The target is ORF59, from Lactobacillales.

Target sequence: MPSIKFDDFYHNYTKSPERKAAVEQFEEQLKASVLLSELREREDYTQKELAELAGTSQSTVARIESGTMNVTFDTLAHIVNAMGYKLEFNITHL
Starting binder: MSLLEKLFKAADNYAEKNPKIDGNPDSPDAKEILALLGIDPNKPPSLREQAVASAARWRKAIKEGSPKADRFFALFRLYYKKLKE

In silico complex, binder last:
Amino acid sequence: MPSIKFDDFYHNYTKSPERKAAVEQFEEQLKASVLLSELREREDYTQKELAELAGTSQSTVARIESGTMNVTFDTLAHIVNAMGYKLEFNITHL
Amino acid sequence: MSLLEKLFKAADNYAEKNPKIDGNPDSPDAKEILALLGIDPNKPPSLREQAVASAARWRKAIKEGSPKADRFFALFRLYYKKLKE
């Protein structure tokens, strides 16, 4: 039996309108980090292997995926292209 | 035990086993600690490990009053959602 649902946990943490707005903005910014980690795992690359493939450093890949660095579109596209993928964006109404 | 409860238990264990991690994933101490835990520093982290790590960073940031807490919470939520997919 689940004792805590994530939606309840999320709602409690984001009770403050200021915190909710901040979390939502960070989620938009961090979708790239999660996309990169998901794609790398799917392709069975280590962070080092992906960095070598993309001509960047292991620390850059690690910082993007851990959310300690904001990734630029240019950098994200470059890394994703190195794995054989192309970025495609969908924008939806809030 | 729910996925969320499992992740928080794993996050607490991760924090206990990685006391020297200074929040920099590239630090030499971070690689050494992963190796001591039997985790290949060149293979991990998986989506589950990313969720655990982000939850641990969020809990540490809250405890320390760090301005990074909301960022790590957001990242944890995104990774959590991927695990549920």

Every structure and every verdict on binding below comes from computer modelling, not from a laboratory measurement.

## Positions 58 and 68

What happens when a large aromatic gives way to a smaller one? The first variant makes two swaps in the binder: W to Y at position 58 and K to E at position 68. W58, in helix 3, lies against the target's F9 and Y13 and hydrogen-bonds to Y13. K68, in helix 4, has no steady contact with the target.

The pair is predicted to be tolerated, with binding about unchanged, and the working design stays as it is. Y58 still rests on F9 and Y13 but loses the hydrogen bond. Keeping an aromatic ring there probably preserves most of what matters.

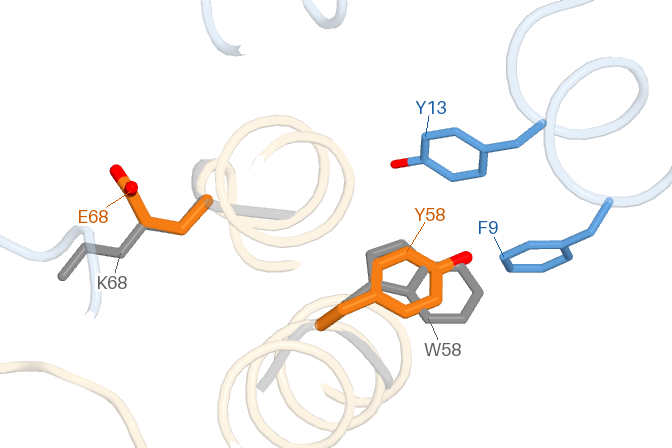
W to Y at position 58 and K to E at position 68, with the old side chains in gray, the new ones in orange and the target's F9 and Y13 in blue. Throughout, dashed lines are the polar contacts of just the one model drawn; the text follows the consensus of the predictions, so the two can differ.

## Positions 71 and 75

Can one positive charge replace another while a leucine grows into a tryptophan? Here R becomes K at position 71 and L becomes W at position 75, both in helix 4. R71 covers the target's F26 and L30 and hydrogen-bonds to Q29, N70 and the backbone of G67. L75 sits against L30 and S66.

The variant is predicted to be severely damaging, so neither swap is kept. The model no longer places the binder with confidence, leaving no new contacts to read. Tryptophan's bulk may be too much beside L30 and S66, but the lysine could share the blame.

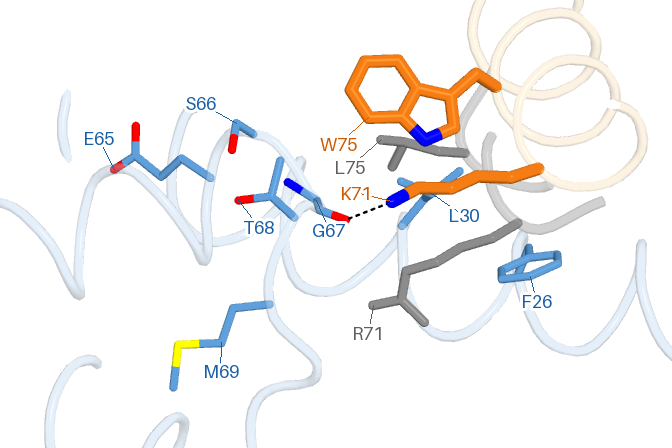
R to K at position 71 and L to W at position 75, near the target's F26, L30, E65, S66, G67, T68 and M69.

## Positions 78 and 82

What if a greasy contact becomes charged, and a charged one changes sign? The swaps are L to K at position 78 and K to D at position 82. L78 packs among the target's E27, L30, K31 and V34. K82 lies along V34 and E38 and forms a salt bridge with E38.

Binding is predicted to diminish greatly, and the working design is unchanged. The binder adopts a different pose, in which K78 meets only S66 and D82 has no steady partner. The likely trouble is a charge replacing a nonpolar side chain at 78, plus an acid facing acidic E38 at 82.

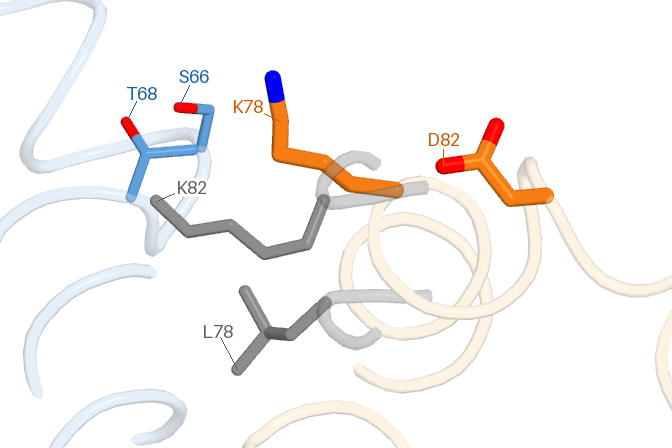
L to K at position 78 and K to D at position 82, with the old binder laid onto the new pose beside the target's S66 and T68.

## Positions 50 and 78

Does position 78 need leucine itself, or just something nonpolar? This variant puts M there, alongside Q to N at position 50 in helix 3. Q50 hydrogen-bonds to the target's E65, while L78 touches E27, L30, K31 and V34.

Both swaps together are predicted to be tolerated, with no real gain, so they are not carried forward. M78 keeps all four of leucine's contacts, and N50 hydrogen-bonds to S37 as well as E65. Similar size and polarity at each position plausibly explain the small effect.

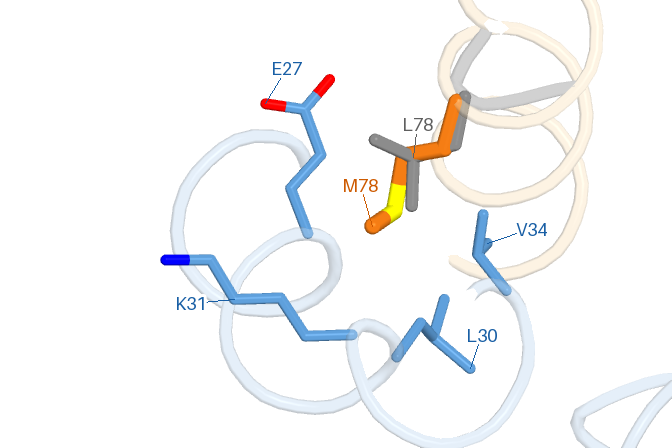
L to M at position 78, against the target's E27, L30, K31 and V34.

## Positions 76 and 78

If methionine can fill position 78, can a phenylalanine? L becomes F there, and F becomes E at position 76. F76 leans on the target's F6; L78 has the same four neighbours as before.

This one is predicted to be heavily damaging, and it is set aside. No reliable placement of the binder emerges. A charged glutamate is a poor replacement for an aromatic beside F6, though the bulkier ring at 78 may also contribute.

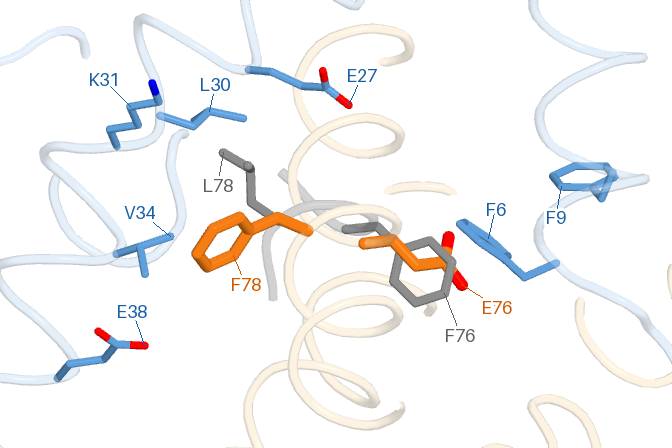
F to E at position 76 and L to F at position 78, near the target's F6, F9, E27, L30, K31, V34 and E38.

## Positions 73 and 82

How much rests on F73, in the middle of helix 4? It touches the target's F9, Y10, Y13 and V23. The variant changes F to D at position 73 and K to L at position 82, where lysine pairs with E38 and lies against V34.

Predicted binding falls sharply, and the working design stands. Again the model finds no dependable pose. Placing a negative charge among aromatic and nonpolar neighbours is a probable cause, but losing K82's charge cannot be excluded.

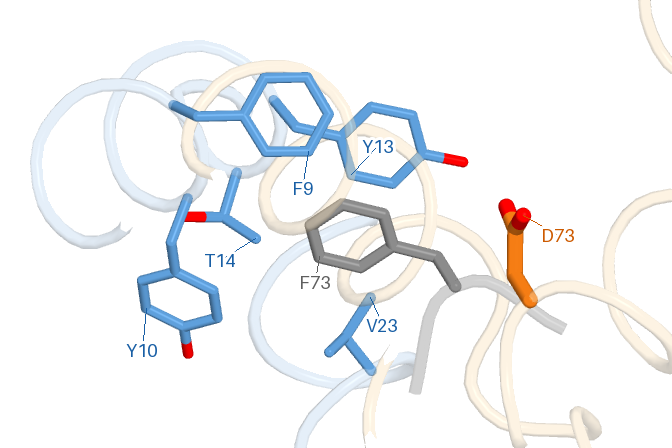
F to D at position 73, laid onto the earlier design's pose, with the target's F9, Y10, Y13, T14 and V23.

## Positions 72 and 79

Can helix 4 spare two of its aromatics? F becomes G at position 72, and Y becomes D at position 79. F72 rests on the target's T68. Y79 lies against V34 and S37, and its side chain hydrogen-bonds to the backbone of S33 and E65.

The pair is predicted to be strongly damaging and is dropped. Neither new residue holds a steady contact, the pose shifts, and L47 also loses its grip on S37, E38 and E41. Two aromatic surfaces vanish at once, which may be reason enough.

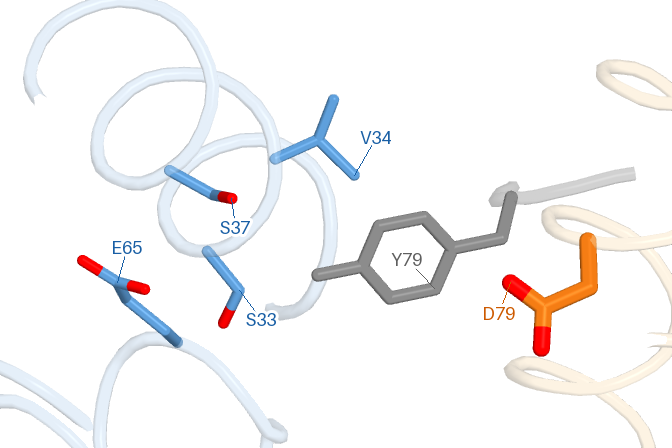
Y to D at position 79, near the target's S33, V34, S37 and E65.

## Positions 16 and 47

What could a lysine do beside two glutamates? L becomes K at position 47 in helix 3, and E becomes K at position 16 in helix 1. L47 packs against the target's S37, E38 and E41, with a backbone hydrogen bond to E41. E16 touches nothing on the target.

The variant is predicted to boost binding by a large margin, and both lysines enter the working design. K47 forms salt bridges with E38 and E41, a natural match of opposite charges. The pose also shifts, bringing L3 to the target's S3, and L7 and the backbone of L36 to I4. K16 still makes no contact, and the two swaps' shares cannot be separated.

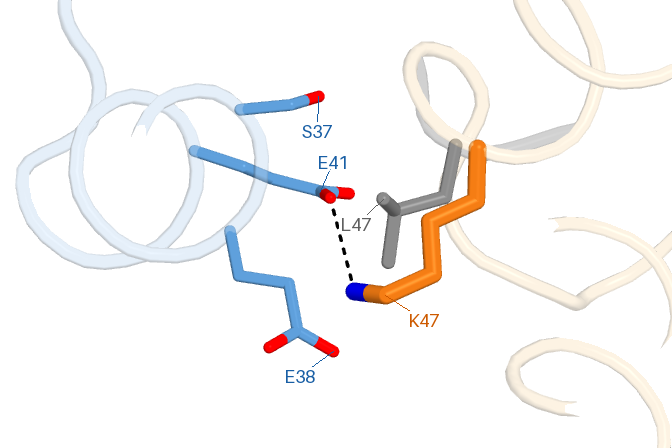
L to K at position 47, near the target's S37, E38 and E41.

## Positions 47 and 68

Is K47 now essential? This variant returns K to L at position 47, giving up the salt bridges with the target's E38 and E41, and changes the contact-free K68 to E.

It is predicted to diminish binding, so K47 and K68 stay. L47 regains its contacts with S37, E38 and E41, but the new contacts of L3, L7 and L36 disappear. Lost charge pairing may matter, yet E68 arrives at the same time, so the cause remains open.

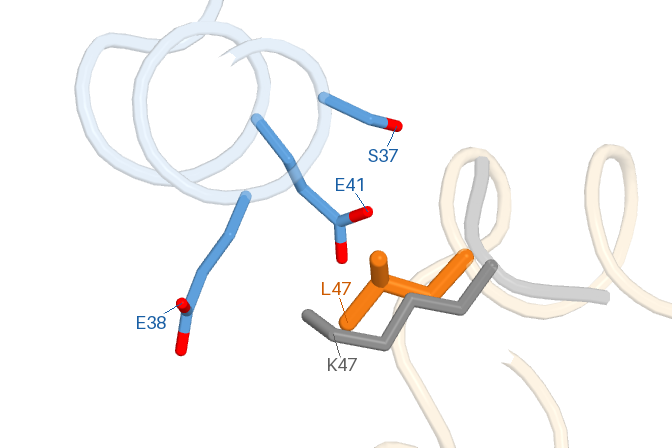
K to L at position 47, near the target's S37, E38 and E41.

## Positions 57 and 77, with histidine

Will lysine do the work of arginine at position 77? R77 packs against the target's F6 and Y10 and forms a salt bridge with E27. Here R becomes K, joined by R to H at position 57, where arginine only grazes S66 and T68.

The pair is predicted to be severely damaging and goes no further. K77 actually keeps the salt bridge and both aromatic neighbours. H57 has no steady contact, and L3, L7 and L36 again lose theirs. The contacts at 77 do not explain the size of the drop.

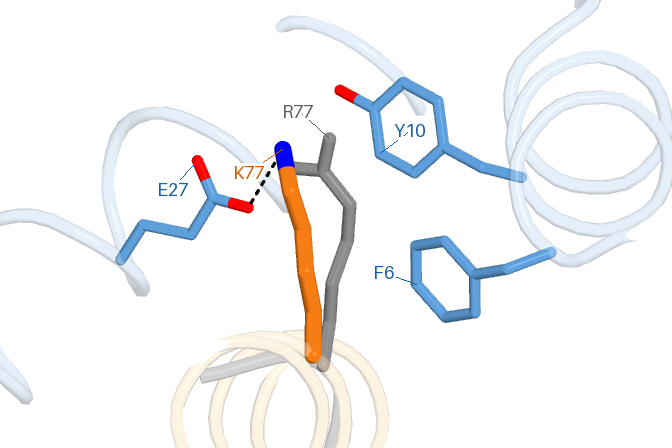
R to K at position 77, in the variant with H57, near the target's F6, Y10 and E27.

## Positions 57 and 73

Might position 73 accept a polar side chain without a charge? F becomes N there, replacing a ring that touches the target's F9, Y10, Y13 and V23. R also becomes S at position 57, ending its light touch on S66 and T68.

Binding is predicted to suffer badly, and the working design remains. The model cannot settle on a trustworthy pose. Asparagine is polar and lacks an aromatic ring, a likely mismatch with this pocket, though S57 may add to the damage.

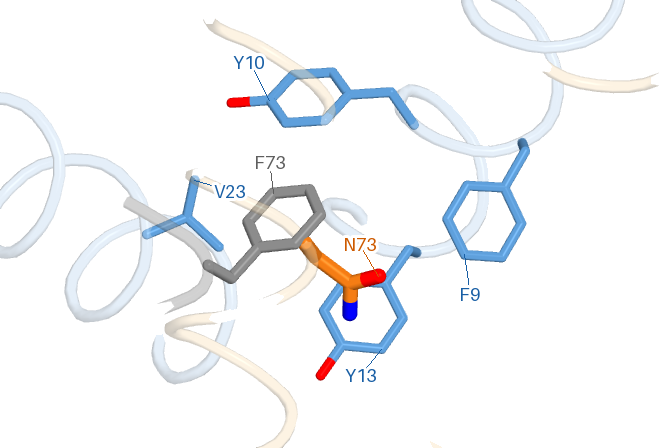
F to N at position 73, near the target's F9, Y10, Y13 and V23.

## Positions 57 and 77, with tyrosine

Does a larger, aromatic partner at position 57 change the answer for K77? The swaps are R to Y at position 57 and R to K at position 77. The arginines are those just described: one skims S66 and T68, the other holds F6, Y10 and E27 of the target.

The result is again predicted to be severely damaging, and both arginines stay. K77 retains its salt bridge with E27, Y57 finds no steady contact, and the pose shifts away from the contacts of L3, L7 and L36. Why the penalty is so large is not clear from the contacts.

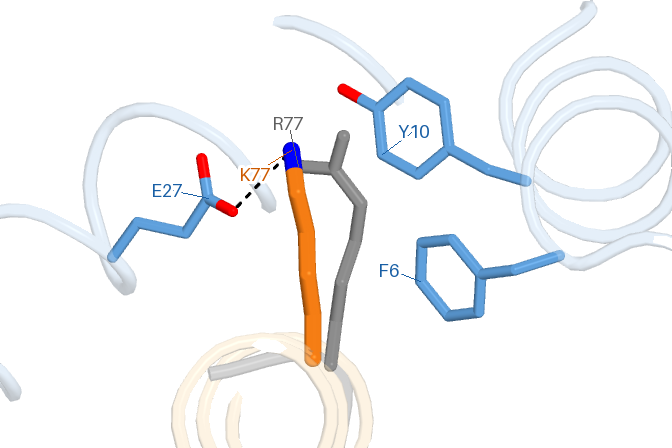
R to K at position 77, in the variant with Y57, near the target's F6, Y10 and E27.

## Positions 79 and 82

Can greasier side chains improve the end of helix 4? Y becomes W at position 79 and K becomes L at position 82. Y79 packs against the target's V34 and S37 and hydrogen-bonds to the backbone of E65; K82 touches V34 and pairs with E38.

Predicted binding drops steeply, so the swaps are rejected. W79 and L82 keep their packing partners, but the hydrogen bond and the salt bridge are gone. Losing those polar links is a reasonable explanation, with the contacts of L3, L7 and L36 lost too.

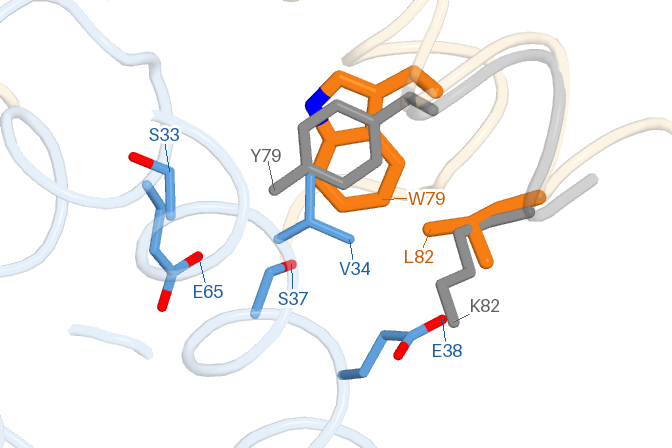
Y to W at position 79 and K to L at position 82, near the target's S33, V34, S37, E38 and E65.

## Positions 47 and 49

What if leucine returns to position 47 with a different partner? K47, with its salt bridges to the target's E38 and E41, becomes L, while E becomes R at position 49, a helix 3 site with no target contact.

This combination is predicted to be advantageous by a clear margin, so L47 and R49 join K16 in the working design. L47 packs against S37 and E38, the backbone of S46 hydrogen-bonds to E41, F76 reaches F9, and Y79 regains the backbone of S33. R49 itself touches nothing; its positive charge may suit a target surface rich in glutamate, but no contact proves it.

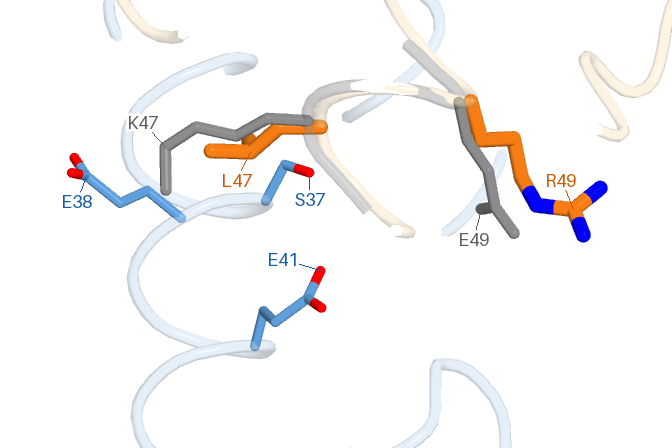
K to L at position 47 and E to R at position 49, near the target's S37, E38 and E41.

## Positions 71 and 75, revisited

Does R71 need its charge, and L75 its greasiness? R becomes M at position 71, and L becomes D at position 75. R71 lies on the target's F26 and L30 and hydrogen-bonds to N70 and the backbone of G67; L75 meets L30 and S66.

The variant is predicted to be profoundly damaging and is not adopted. M71 keeps only F26, D75 keeps only L30, and the shifted pose costs L47 its contacts. Methionine cannot replace arginine's charged hydrogen bonding, and aspartate suits a nonpolar neighbour poorly.

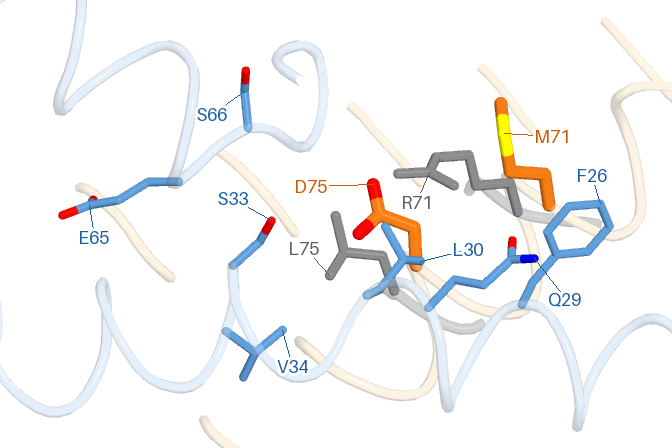
R to M at position 71 and L to D at position 75, near the target's F26, Q29, L30, S33, V34, E65 and S66.

## Positions 3 and 78

Is there room for an aromatic near the start of helix 1? L becomes Y at position 3, leaving the target's P2 and S3, and L becomes M at position 78, beside E27, L30, K31 and V34.

Together they are predicted to weaken binding severely, and both leucines stay. Y3 moves to K5 and F6, while L7 and L36 lose I4 and F8 loses F9. M78 keeps every contact and is tolerated in an earlier pair, so suspicion falls on the bulkier Y3, without proof.

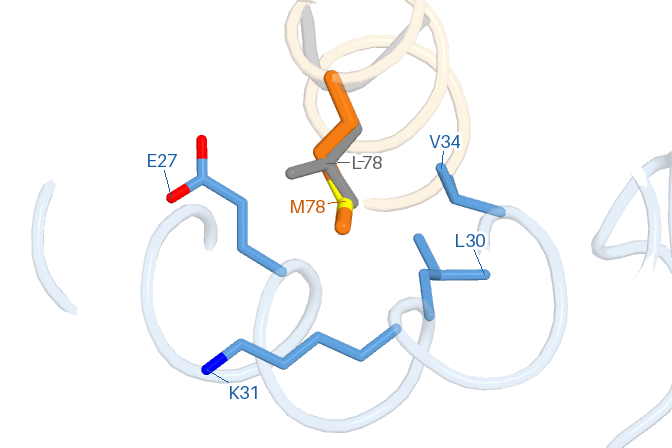
L to M at position 78, near the target's E27, L30, K31 and V34.

## Positions 47 and 70

What does D70 contribute? In helix 4, it forms a salt bridge with the target's R19, hydrogen-bonds to Y13, and packs against R19, V23 and F26. The variant changes D to S at position 70 and L to Y at position 47, where leucine covers S37 and E38.

It is predicted to be extremely damaging, and nothing is carried forward. The binder has no reliably modelled pose. Serine has no charge to pair with R19, a likely part of the loss, although Y47 may matter too.

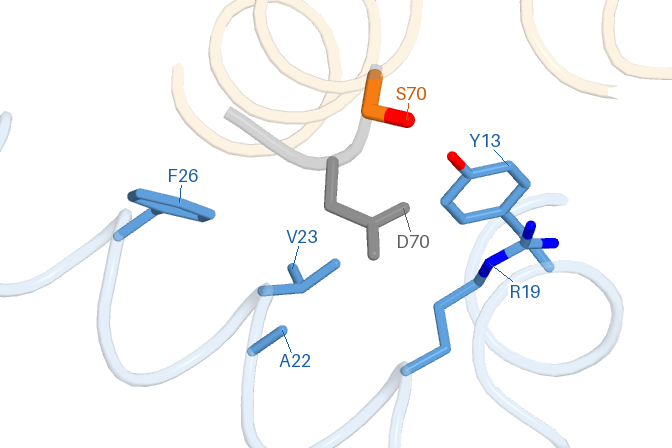
D to S at position 70, laid onto the earlier design's pose, with the target's R19, Y13, A22, V23 and F26.

## Positions 77 and 80

Could methionine serve where helix 4 meets the target's aromatics? R becomes M at position 77, and Y becomes M at position 80. R77 packs against F6 and Y10 and pairs with E27; Y80 rests on F6.

The pair is predicted to diminish binding, though less drastically than many others, and the working design holds. M77 touches F6, F9 and Y10, and M80 keeps F6, but the salt bridge with E27 is lost, as is W58's hydrogen bond to Y13. The missing charge at 77 is a plausible cause.

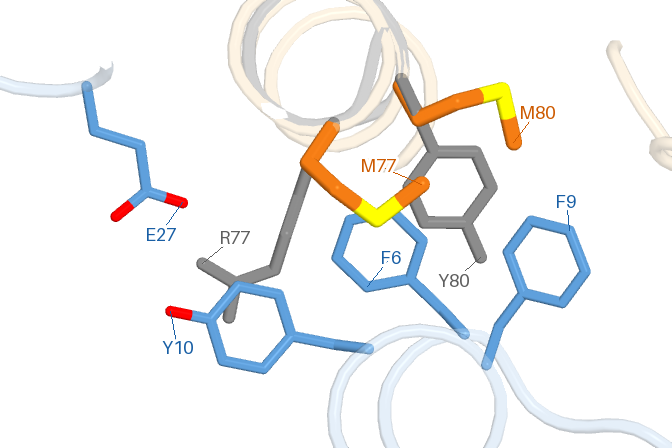
R to M at position 77 and Y to M at position 80, near the target's F6, F9, Y10 and E27.

## What this target wants

The best design overall carries K16 and R49, with leucine back at position 47, and its predicted binding is far stronger than the starting design's.

Final binder: MSLLEKLFKAADNYAKKNPKIDGNPDSPDAKEILALLGIDPNKPPSLRRQAVASAARWRKAIKEGSPKADRFFALFRLYYKKLKE

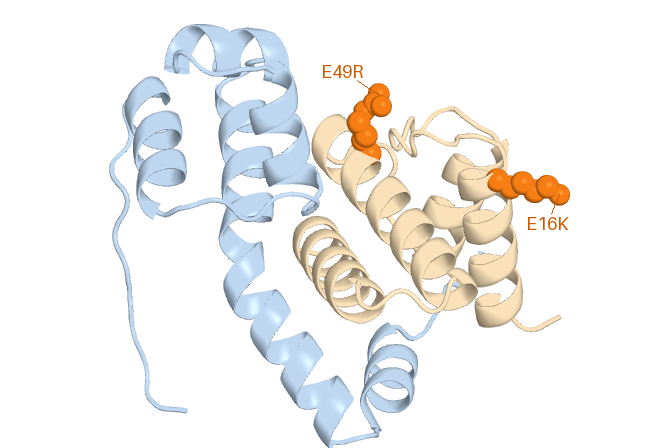
The whole final complex, with the target in pale blue, the binder in pale orange and the side chains that differ from the start as orange spheres.

The predictions favor a helix 4 that alternates greasy and charged contacts. F73 belongs among the target's F9, Y10, Y13 and V23; both polar replacements sit in badly damaging pairs. L78 suits E27, L30, K31 and V34, where methionine keeps the contacts but lysine and phenylalanine appear only in failures. L75 and F76 also look best left nonpolar.

Charges should answer the target's own: D70 for R19, R77 for E27, K82 for E38. R71 and Y79 add hydrogen bonds that their tested replacements do not recover. R57 is worth keeping, since all three alternatives occur in severely damaging pairs, though its contacts are slight.

Some positions are more forgiving. Position 58 accepts tyrosine for tryptophan, and position 47 works with lysine or leucine, depending on its partners. Positive charge at 16 and 49 accompanies the gains without touching the target, but neither swap is tested alone.

What to avoid, then, is acid facing E38, polar groups in the aromatic pocket, and added bulk at tight leucine sites. Because every variant pairs two swaps, these remain leanings rather than rules.